Tuning a minibinder against a zinc-ribbon domain-containing protein

The target is a zinc-ribbon domain-containing protein from a marine sediment metagenome.

Target sequence: MKCPECEKAGLKSTIYDPGGYFITAMCVQSFWDEDGKRHVHDGNWRTKSYSCSNGHRWSESWRPKCPTCGKGGERKIINHNAAPL

Starting binder sequence: GNFEEALEGQSIMIDDAEVSYRPIFRAIRKARAEDADSSGRRRRVTFLLQLPDGRILRIKAIVEYDEDDPDEIGNLQLFVRPLDDDHN

Computed backbone of the complex, before any changes:
Amino acid sequence: MKCPECEKAGLKSTIYDPGGYFITAMCVQSFWDEDGKRHVHDGNWRTKSYSCSNGHRWSESWRPKCPTCGKGGERKIINHNAAPL
Amino acid sequence: GNFEEALEGQSIMIDDAEVSYRPIFRAIRKARAEDADSSGRRRRVTFLLQLPDGRILRIKAIVEYDEDDPDEIGNLQLFVRPLDDDHN
Repeated sequence: MKCPECEKAGLKSTIYDPGGYFITAMCVQSFWDEDGKRHVHDGNWRTKSYSCSNGHRWSESWRPKCPTCGKGGERKIINHNAAPL
Repeated sequence: GNFEEALEGQSIMIDDAEVSYRPIFRAIRKARAEDADSSGRRRRVTFLLQLPDGRILRIKAIVEYDEDDPDEIGNLQLFVRPLDDDHN
């Protein structure tokens, strides 16, 4: 893994990984479908917040995929550095 | 109950495993009862959760209780990390 801002700037950096992630545990629907297959539609975002030795901060956020139908699976990167002037 | 009743029969995905909310709420209630001196409407509750495949996770629940009903959960976040070593 590389820091997105350092990669863009051609800099090397050490990545600080928190070792875990957050879940907002409020938005799920789980059920058995007509074919007897299990669905878990987990709309909760997981967020893992990173930093680097050059002081940049960013997050990766994702939703899991349903094991049966693949619903979900979204992923995004959120930059937390100061806004450009 | 509201929050717990709505989720009691549901499951959440943790590390690609389906996890029922029932044991999560049970652990939160047990930890709250054992830490009776804790106050305020936002609490941090740590417990272990064993996944069906045998992995053990350390869960820190960040629980926000309702302003008007201190026994009602209004918001729940989980911080999930693997237990460093199950050799303990």

However plausible, the structures and binding effects described here are all computed, not measured.

Q: The first variant combines p.Leu7Ile, p.Asp15Leu and p.Val80Ser. Binder Leu7 grazes target Ala25, Met26 and Val28, while Asp15 hydrogen-bonds to target Tyr21. Val80 pairs backbones with that tyrosine and packs against it and target Ile23. Does predicted binding survive intact?

A: No, it weakens greatly, and the starting binder remains the working design. No reliable pose emerges. Disturbing two partners of target Tyr21 is a possible cause, though the three effects cannot be separated.

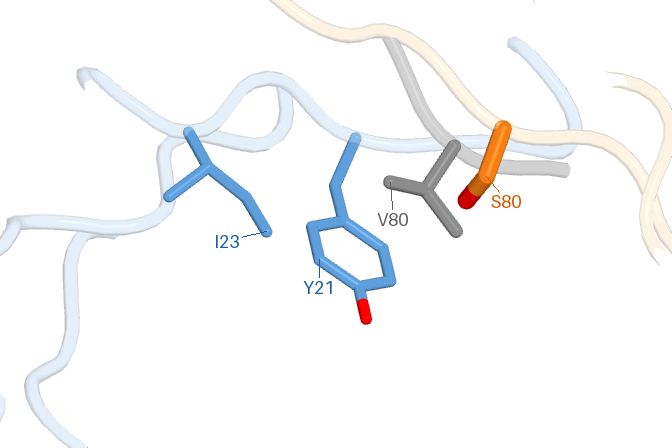
p.Val80Ser laid onto the earlier pose near target Tyr21 and Ile23, with the old side chain gray, the new one orange and target residues blue. Each close-up shows one of several predicted models, with close polar atoms joined by dashes; some don't hold up in repeat predictions, and the text doesn't count them.

Q: Binder Phe3 rests on target Met26, Asp15 bonds to and packs against target Tyr21, and Glu18 lies against target Val40 and Arg38, forming a salt bridge with the latter. Would one anticipate weaker binding with p.Phe3Leu, p.Asp15Ser and p.Glu18Asp?

A: Yes, weaker binding is predicted, and the variant is dropped. Ser15 and Asp18 keep the polar links, but all three smaller side chains lose packing, and hydrogen bonds to target Ser30 disappear elsewhere. These losses may add up.

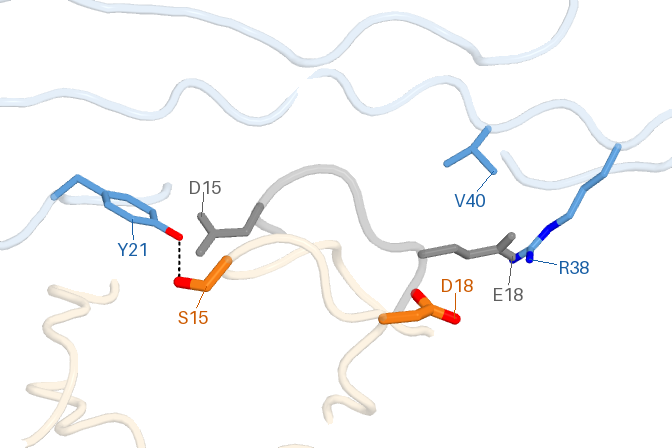
p.Asp15Ser and p.Glu18Asp with target Tyr21, Arg38 and Val40.

Q: Ser11, in the binder's first strand, hydrogen-bonds through its backbone to target Ser30. Does p.Ser11Tyr help, hurt or make no difference?

A: It helps predicted binding and joins the working design. Tyr11 lies against target Val28 and hydrogen-bonds to Ser30 and Arg38. Nearby, the binder gains packing on target Cys27 and Ile23, while its Phe3 leaves Met26 and its Gln10 releases Ser30. The larger, aromatic side chain probably reaches surface that serine cannot.

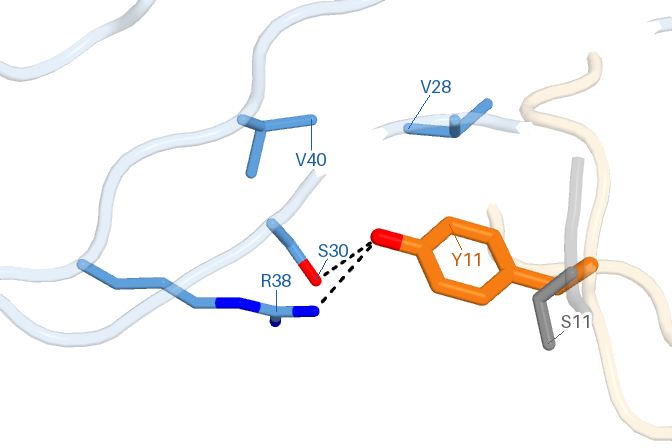
p.Ser11Tyr with target Val28, Ser30, Arg38 and Val40, the old binder laid onto the new pose.

Q: Gln77, in the binder's fifth strand, leans on target Phe22. What happens to affinity with p.Gln77Ile?

A: Predicted affinity holds steady, so the working design keeps glutamine. Isoleucine meets the same ring, suggesting that extra hydrophobicity alone adds little here.

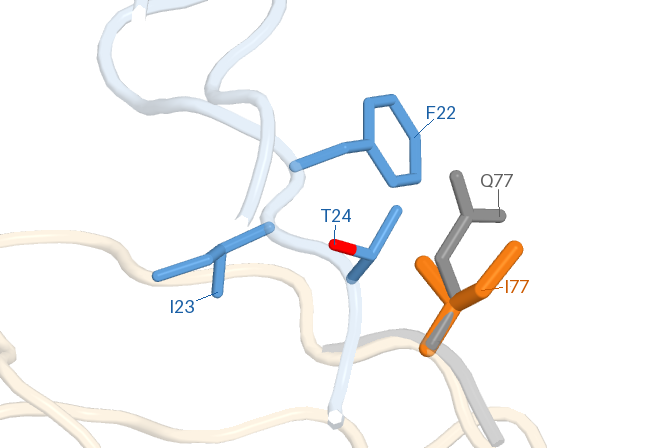
p.Gln77Ile with target Phe22, Ile23 and Thr24.

Q: Glu18, in the binder's second strand, forms the salt bridge with target Arg38. Is p.Glu18Leu an upgrade or a downgrade?

A: A large downgrade in predicted binding, so glutamate stays. Leucine packs against target Val40 but cannot pair with a charge, and binder Tyr11 also loses its contacts with target Val28, Ser30 and Arg38. The salt bridge may both attract the arginine and organize the surrounding patch.

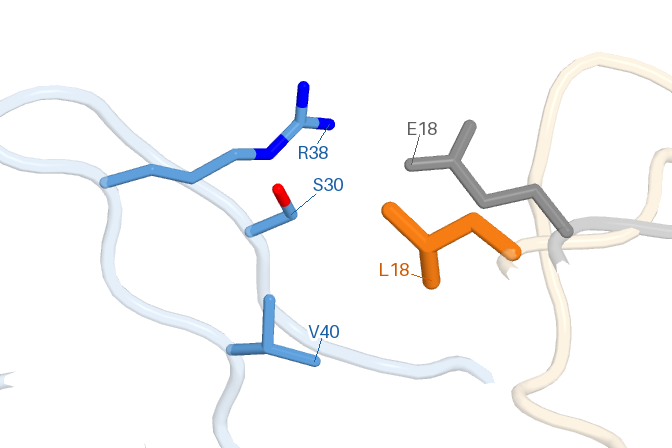
p.Glu18Leu with target Ser30, Arg38 and Val40.

Q: In the binder's fifth strand, Leu76 pairs backbones with target Ala25 and packs against it. Arg81 brushes target Gly19 and Gly20, and Pro82 brushes Gly19. With p.Leu76Glu, p.Arg81Ala and p.Pro82Leu, does the binder hold on as well as before?

A: No, it is predicted to hold on far less well and is set aside. There is no trustworthy pose to inspect. Burying a charge beside target Ala25 could be costly, but losing the arginine or the rigid proline may also matter.

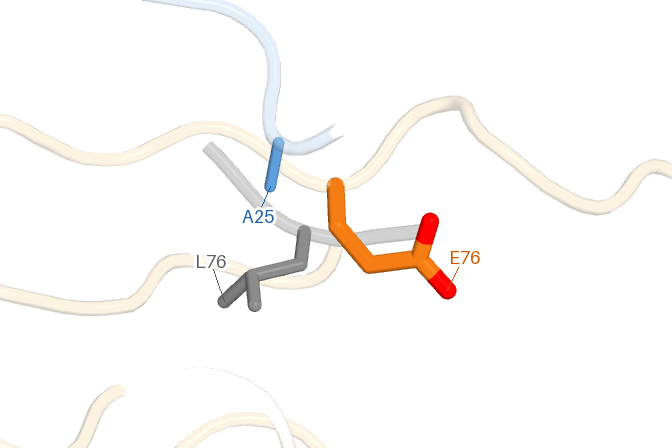
p.Leu76Glu with target Ala25.

Q: In the binder's first helix, Ala6 grazes target Cys27, and Leu7 rests on Met26 and Cys27. Binder Phe79 covers target Gly20, Tyr21 and Phe22. Does binding survive p.Ala6Val, p.Leu7Ile and p.Phe79Leu intact?

A: No, modelled binding weakens, and none is kept. Val6 still grazes target Cys27, Ile7 loses Met26, and Leu79 reaches only Phe22. The lost contacts need not be the cause: valine and isoleucine branch close to the backbone and may unsettle the helix.

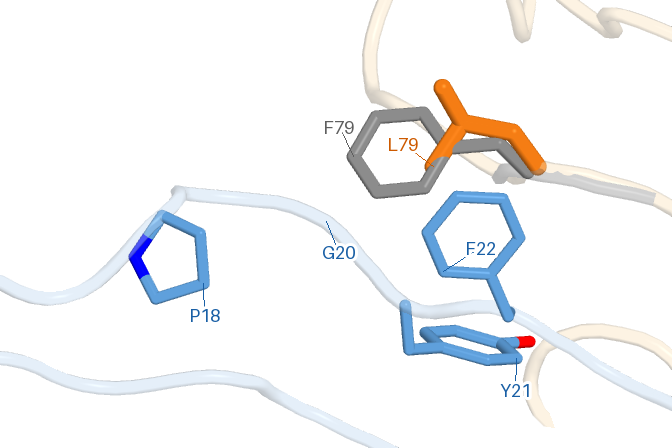
p.Phe79Leu with target Pro18, Gly20, Tyr21 and Phe22.

Q: Binder Arg81 only skims target Gly19 and Gly20. Would one anticipate weaker binding with p.Arg81Leu?

A: Yes, the prediction is weaker, so arginine stays. Leucine still skims target Gly20, and so small a change in contact does not explain the result.

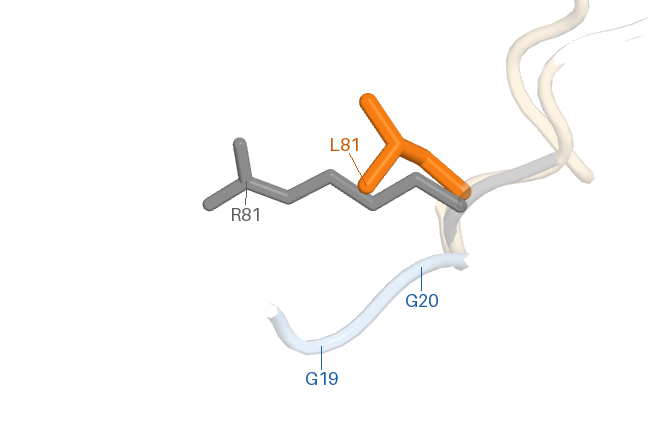
p.Arg81Leu with target Gly19 and Gly20.

Q: Ile14, in the binder's first strand, lightly touches target Tyr21. Is p.Ile14Met helpful, harmful or neutral?

A: Neutral in the prediction, and it is not adopted. Methionine touches the tyrosine just as lightly. Hydrogen bonds from binder Tyr11 to target Arg38 and from binder Leu76 to target Ala25 drop out, apparently at little cost.

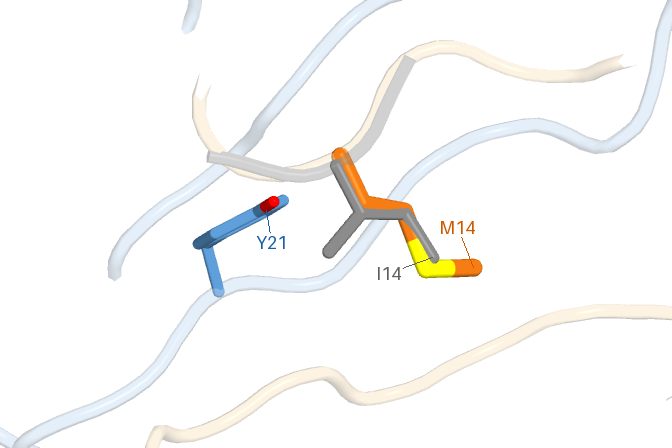
p.Ile14Met with target Tyr21.

Q: Binder Glu18 pairs with target Arg38, while Leu78 and Val80 make backbone hydrogen bonds and packing contacts with target Ile23 and Tyr21, respectively. What happens to affinity with p.Glu18Tyr, p.Leu78Tyr and p.Val80Asp?

A: Predicted affinity falls steeply, no dependable pose is found, and the variant is discarded. Removing the charge at position 18 may be enough, judging by the leucine replacement there. Added bulk and charge on the pairing strand could compound the damage.

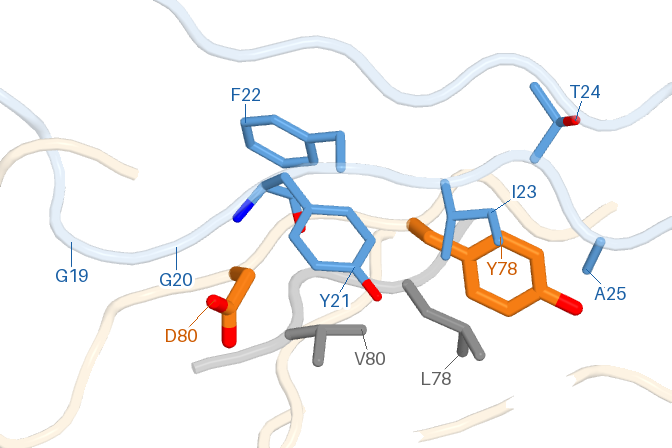
p.Leu78Tyr and p.Val80Asp laid onto the earlier pose, along target Gly19 through Ala25.

Q: The same binder residues, facing target Arg38, Ile23 and Tyr21, now receive p.Glu18Trp, p.Leu78Tyr and p.Val80Ser. Upgrade or downgrade?

A: A large predicted downgrade, again without a credible pose, and the working design stands. An uncharged residue at position 80 does not rescue the combination, perhaps because it still lacks both the salt bridge and valine's nonpolar surface.

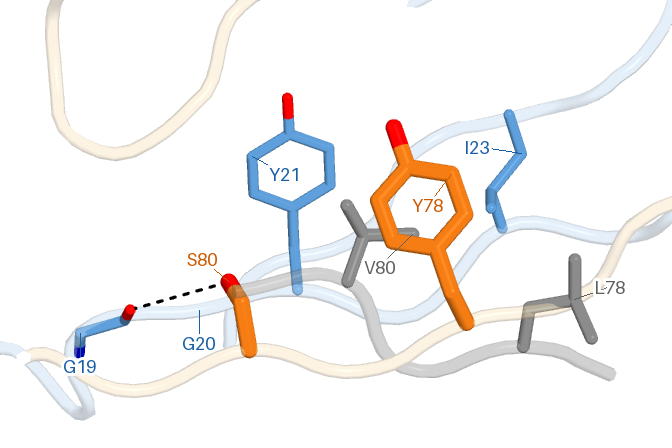
p.Leu78Tyr and p.Val80Ser with target Gly19, Gly20, Tyr21 and Ile23.

Q: Binder Tyr11 rests on target Val28 and hydrogen-bonds to Ser30 and Arg38. Does the p.Tyr11His variant hold on as well as before?

A: Yes, about as well in the prediction, though tyrosine is retained. Histidine keeps the packing on target Val28 without either hydrogen bond. This suggests that having a ring here matters more than those particular bonds.

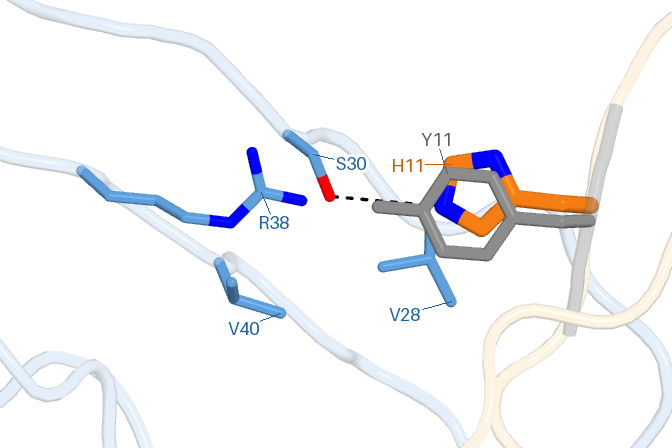
p.Tyr11His with target Val28, Ser30, Arg38 and Val40.

Q: The binder's own Tyr21, in its second helix, sits against target Ala25 and hydrogen-bonds to the backbone of Met26. Does binding survive p.Tyr21Met intact?

A: Yes, predicted binding is essentially intact, and the working design is unchanged. Methionine makes no lasting target contact, and some binder packing on target Cys27 and Val28 is lost. However, binder Phe3 returns to target Met26 and binder Gln10 to target Ser30, which may compensate.

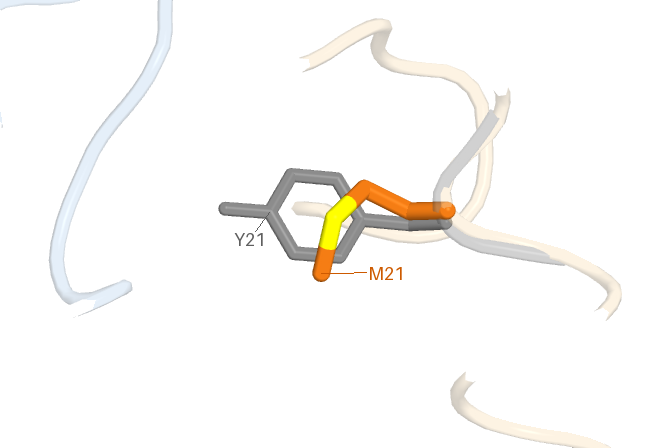
p.Tyr21Met, the old binder laid onto the new pose, with no target residue near enough to draw.

Q: Lys60, in the binder's fourth strand, has no stable target contact. Binder Gln77 touches target Phe22, and Phe79 spans target Gly20, Tyr21 and Phe22. Would one anticipate weaker binding with p.Lys60Arg, p.Gln77Ile and p.Phe79Glu?

A: No, better binding is predicted, and all three enter the working design. Ile77 and Glu79 both lie against target Phe22, Arg60 stays off the target, and binder Leu78 loses its packing on target Ile23. These contacts do not explain the gain. Ile77 was neutral alone, which points to the other replacements or the combination. Arg60 and Glu79 might stabilize the binder's sheet by charge pairing, but that is conjecture.

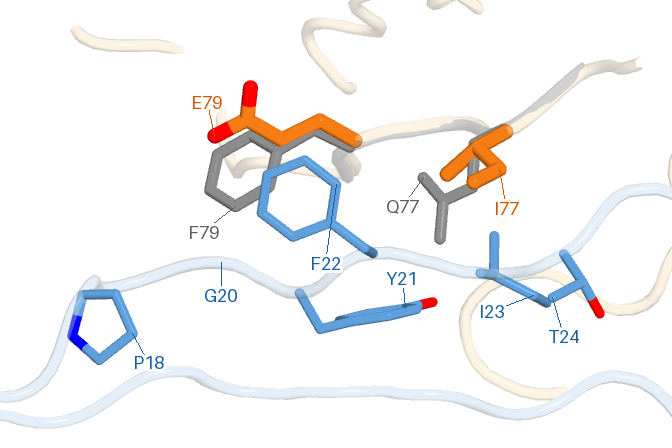
p.Phe79Glu and p.Gln77Ile with target Pro18 and Gly20 through Thr24.

Q: Gln10, in a binder loop, packs against target Cys27. How does p.Gln10Ser rate: helpful, harmful or neutral?

A: Neutral for computed binding, and it is not carried forward. The shorter serine only brushes target Cys27 and Val28, so glutamine's packing probably contributes little.

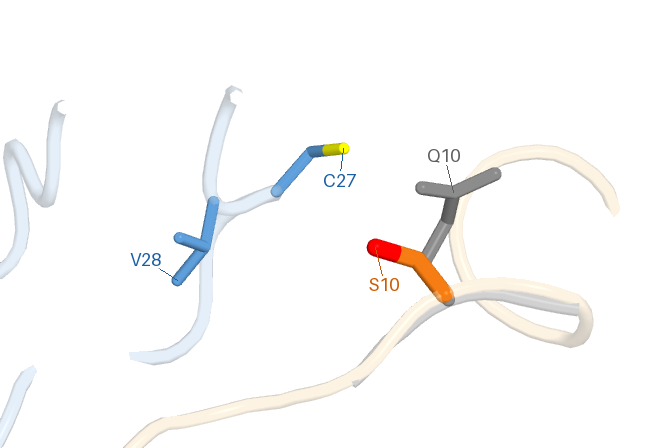
p.Gln10Ser with target Cys27 and Val28.

Q: Asp86, in the binder's tail, makes no persistent contact with the target. What happens to affinity with p.Asp86His?

A: Expected affinity holds steady, and aspartate stays. Histidine also finds no steady partner, so the lost negative charge is probably too remote to matter.

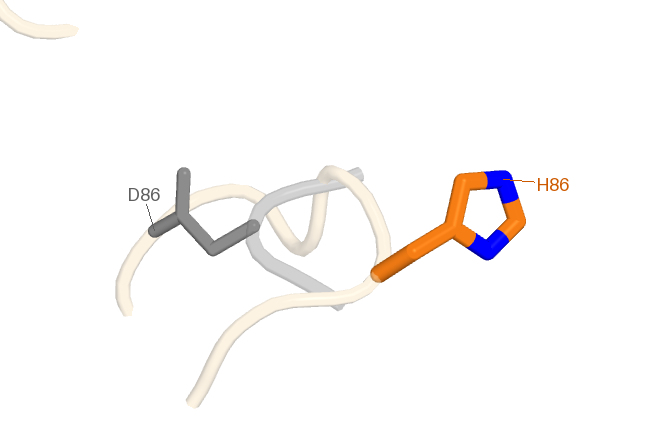
p.Asp86His, the old binder laid onto the new pose, with no target residue near enough to draw.

Q: Binder Phe3 now grazes target Ala25, and Gln10 rests on target Cys27. Binder Met13 packs against target Asp42 and hydrogen-bonds through its backbone to Arg46. Is the combination of p.Phe3Tyr, p.Gln10Ser and p.Met13Pro an upgrade or a downgrade?

A: Neither; it is a predicted sideways move and is not kept. Tyr3 hydrogen-bonds to the backbone of target Ala25, while Ser10 loses contact. Pro13 preserves methionine's contacts and adds target Val28. With neighboring packing also reshuffled, gains and losses may cancel.

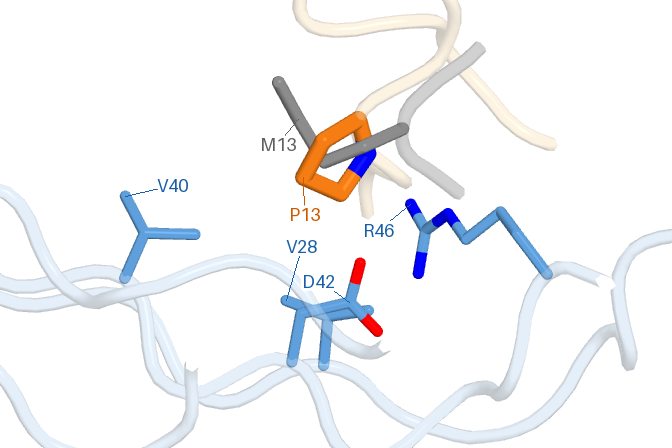
p.Met13Pro with target Val28, Val40, Asp42 and Arg46.

The best design overall carries p.Ser11Tyr, p.Lys60Arg, p.Gln77Ile and p.Phe79Glu. It has a confidently modelled interface and is predicted to bind better than the starting binder.

Final sequence: GNFEEALEGQYIMIDDAEVSYRPIFRAIRKARAEDADSSGRRRRVTFLLQLPDGRILRIRAIVEYDEDDPDEIGNLILEVRPLDDDHN

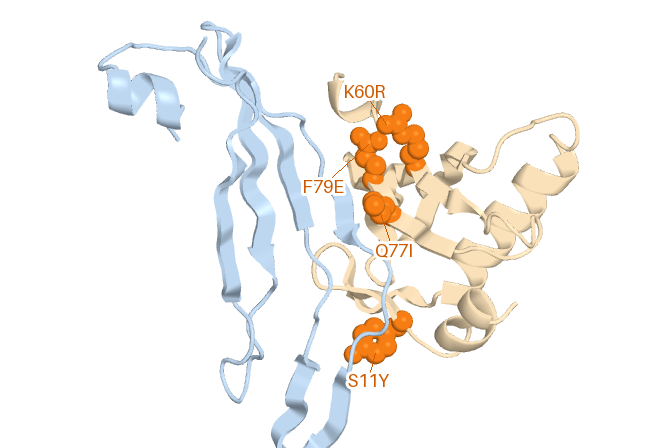
The whole final complex, with the target pale blue, the binder pale orange and side chains that differ from the start as orange spheres.

The predictions favor a binder strand whose Leu76, Leu78 and Val80 pair backbones with target Ala25, Ile23 and Tyr21. These side chains seem best kept aliphatic, since every variant making them polar, charged or aromatic fares far worse, though always alongside other replacements. Target Phe22 is met by binder Ile62, Ile77 and Glu79, and position 79 need not be aromatic, at least in the company of Arg60 and Ile77. Binder Arg81, which in the final model hydrogen-bonds to the backbone of target Pro18, is preferred over leucine.

Beyond that strand, the predictions favor an acidic residue at binder position 18 for target Arg38, and a ring such as tyrosine or histidine at position 11 near target Val28. More tentatively, they favor keeping binder Asp15 for target Tyr21 and binder Leu7 for target Met26 and Cys27. Binder positions 10, 14, 21 and 86 tolerate the replacements tried. The clearest thing to avoid is trading the Glu18 salt bridge for hydrophobic contact.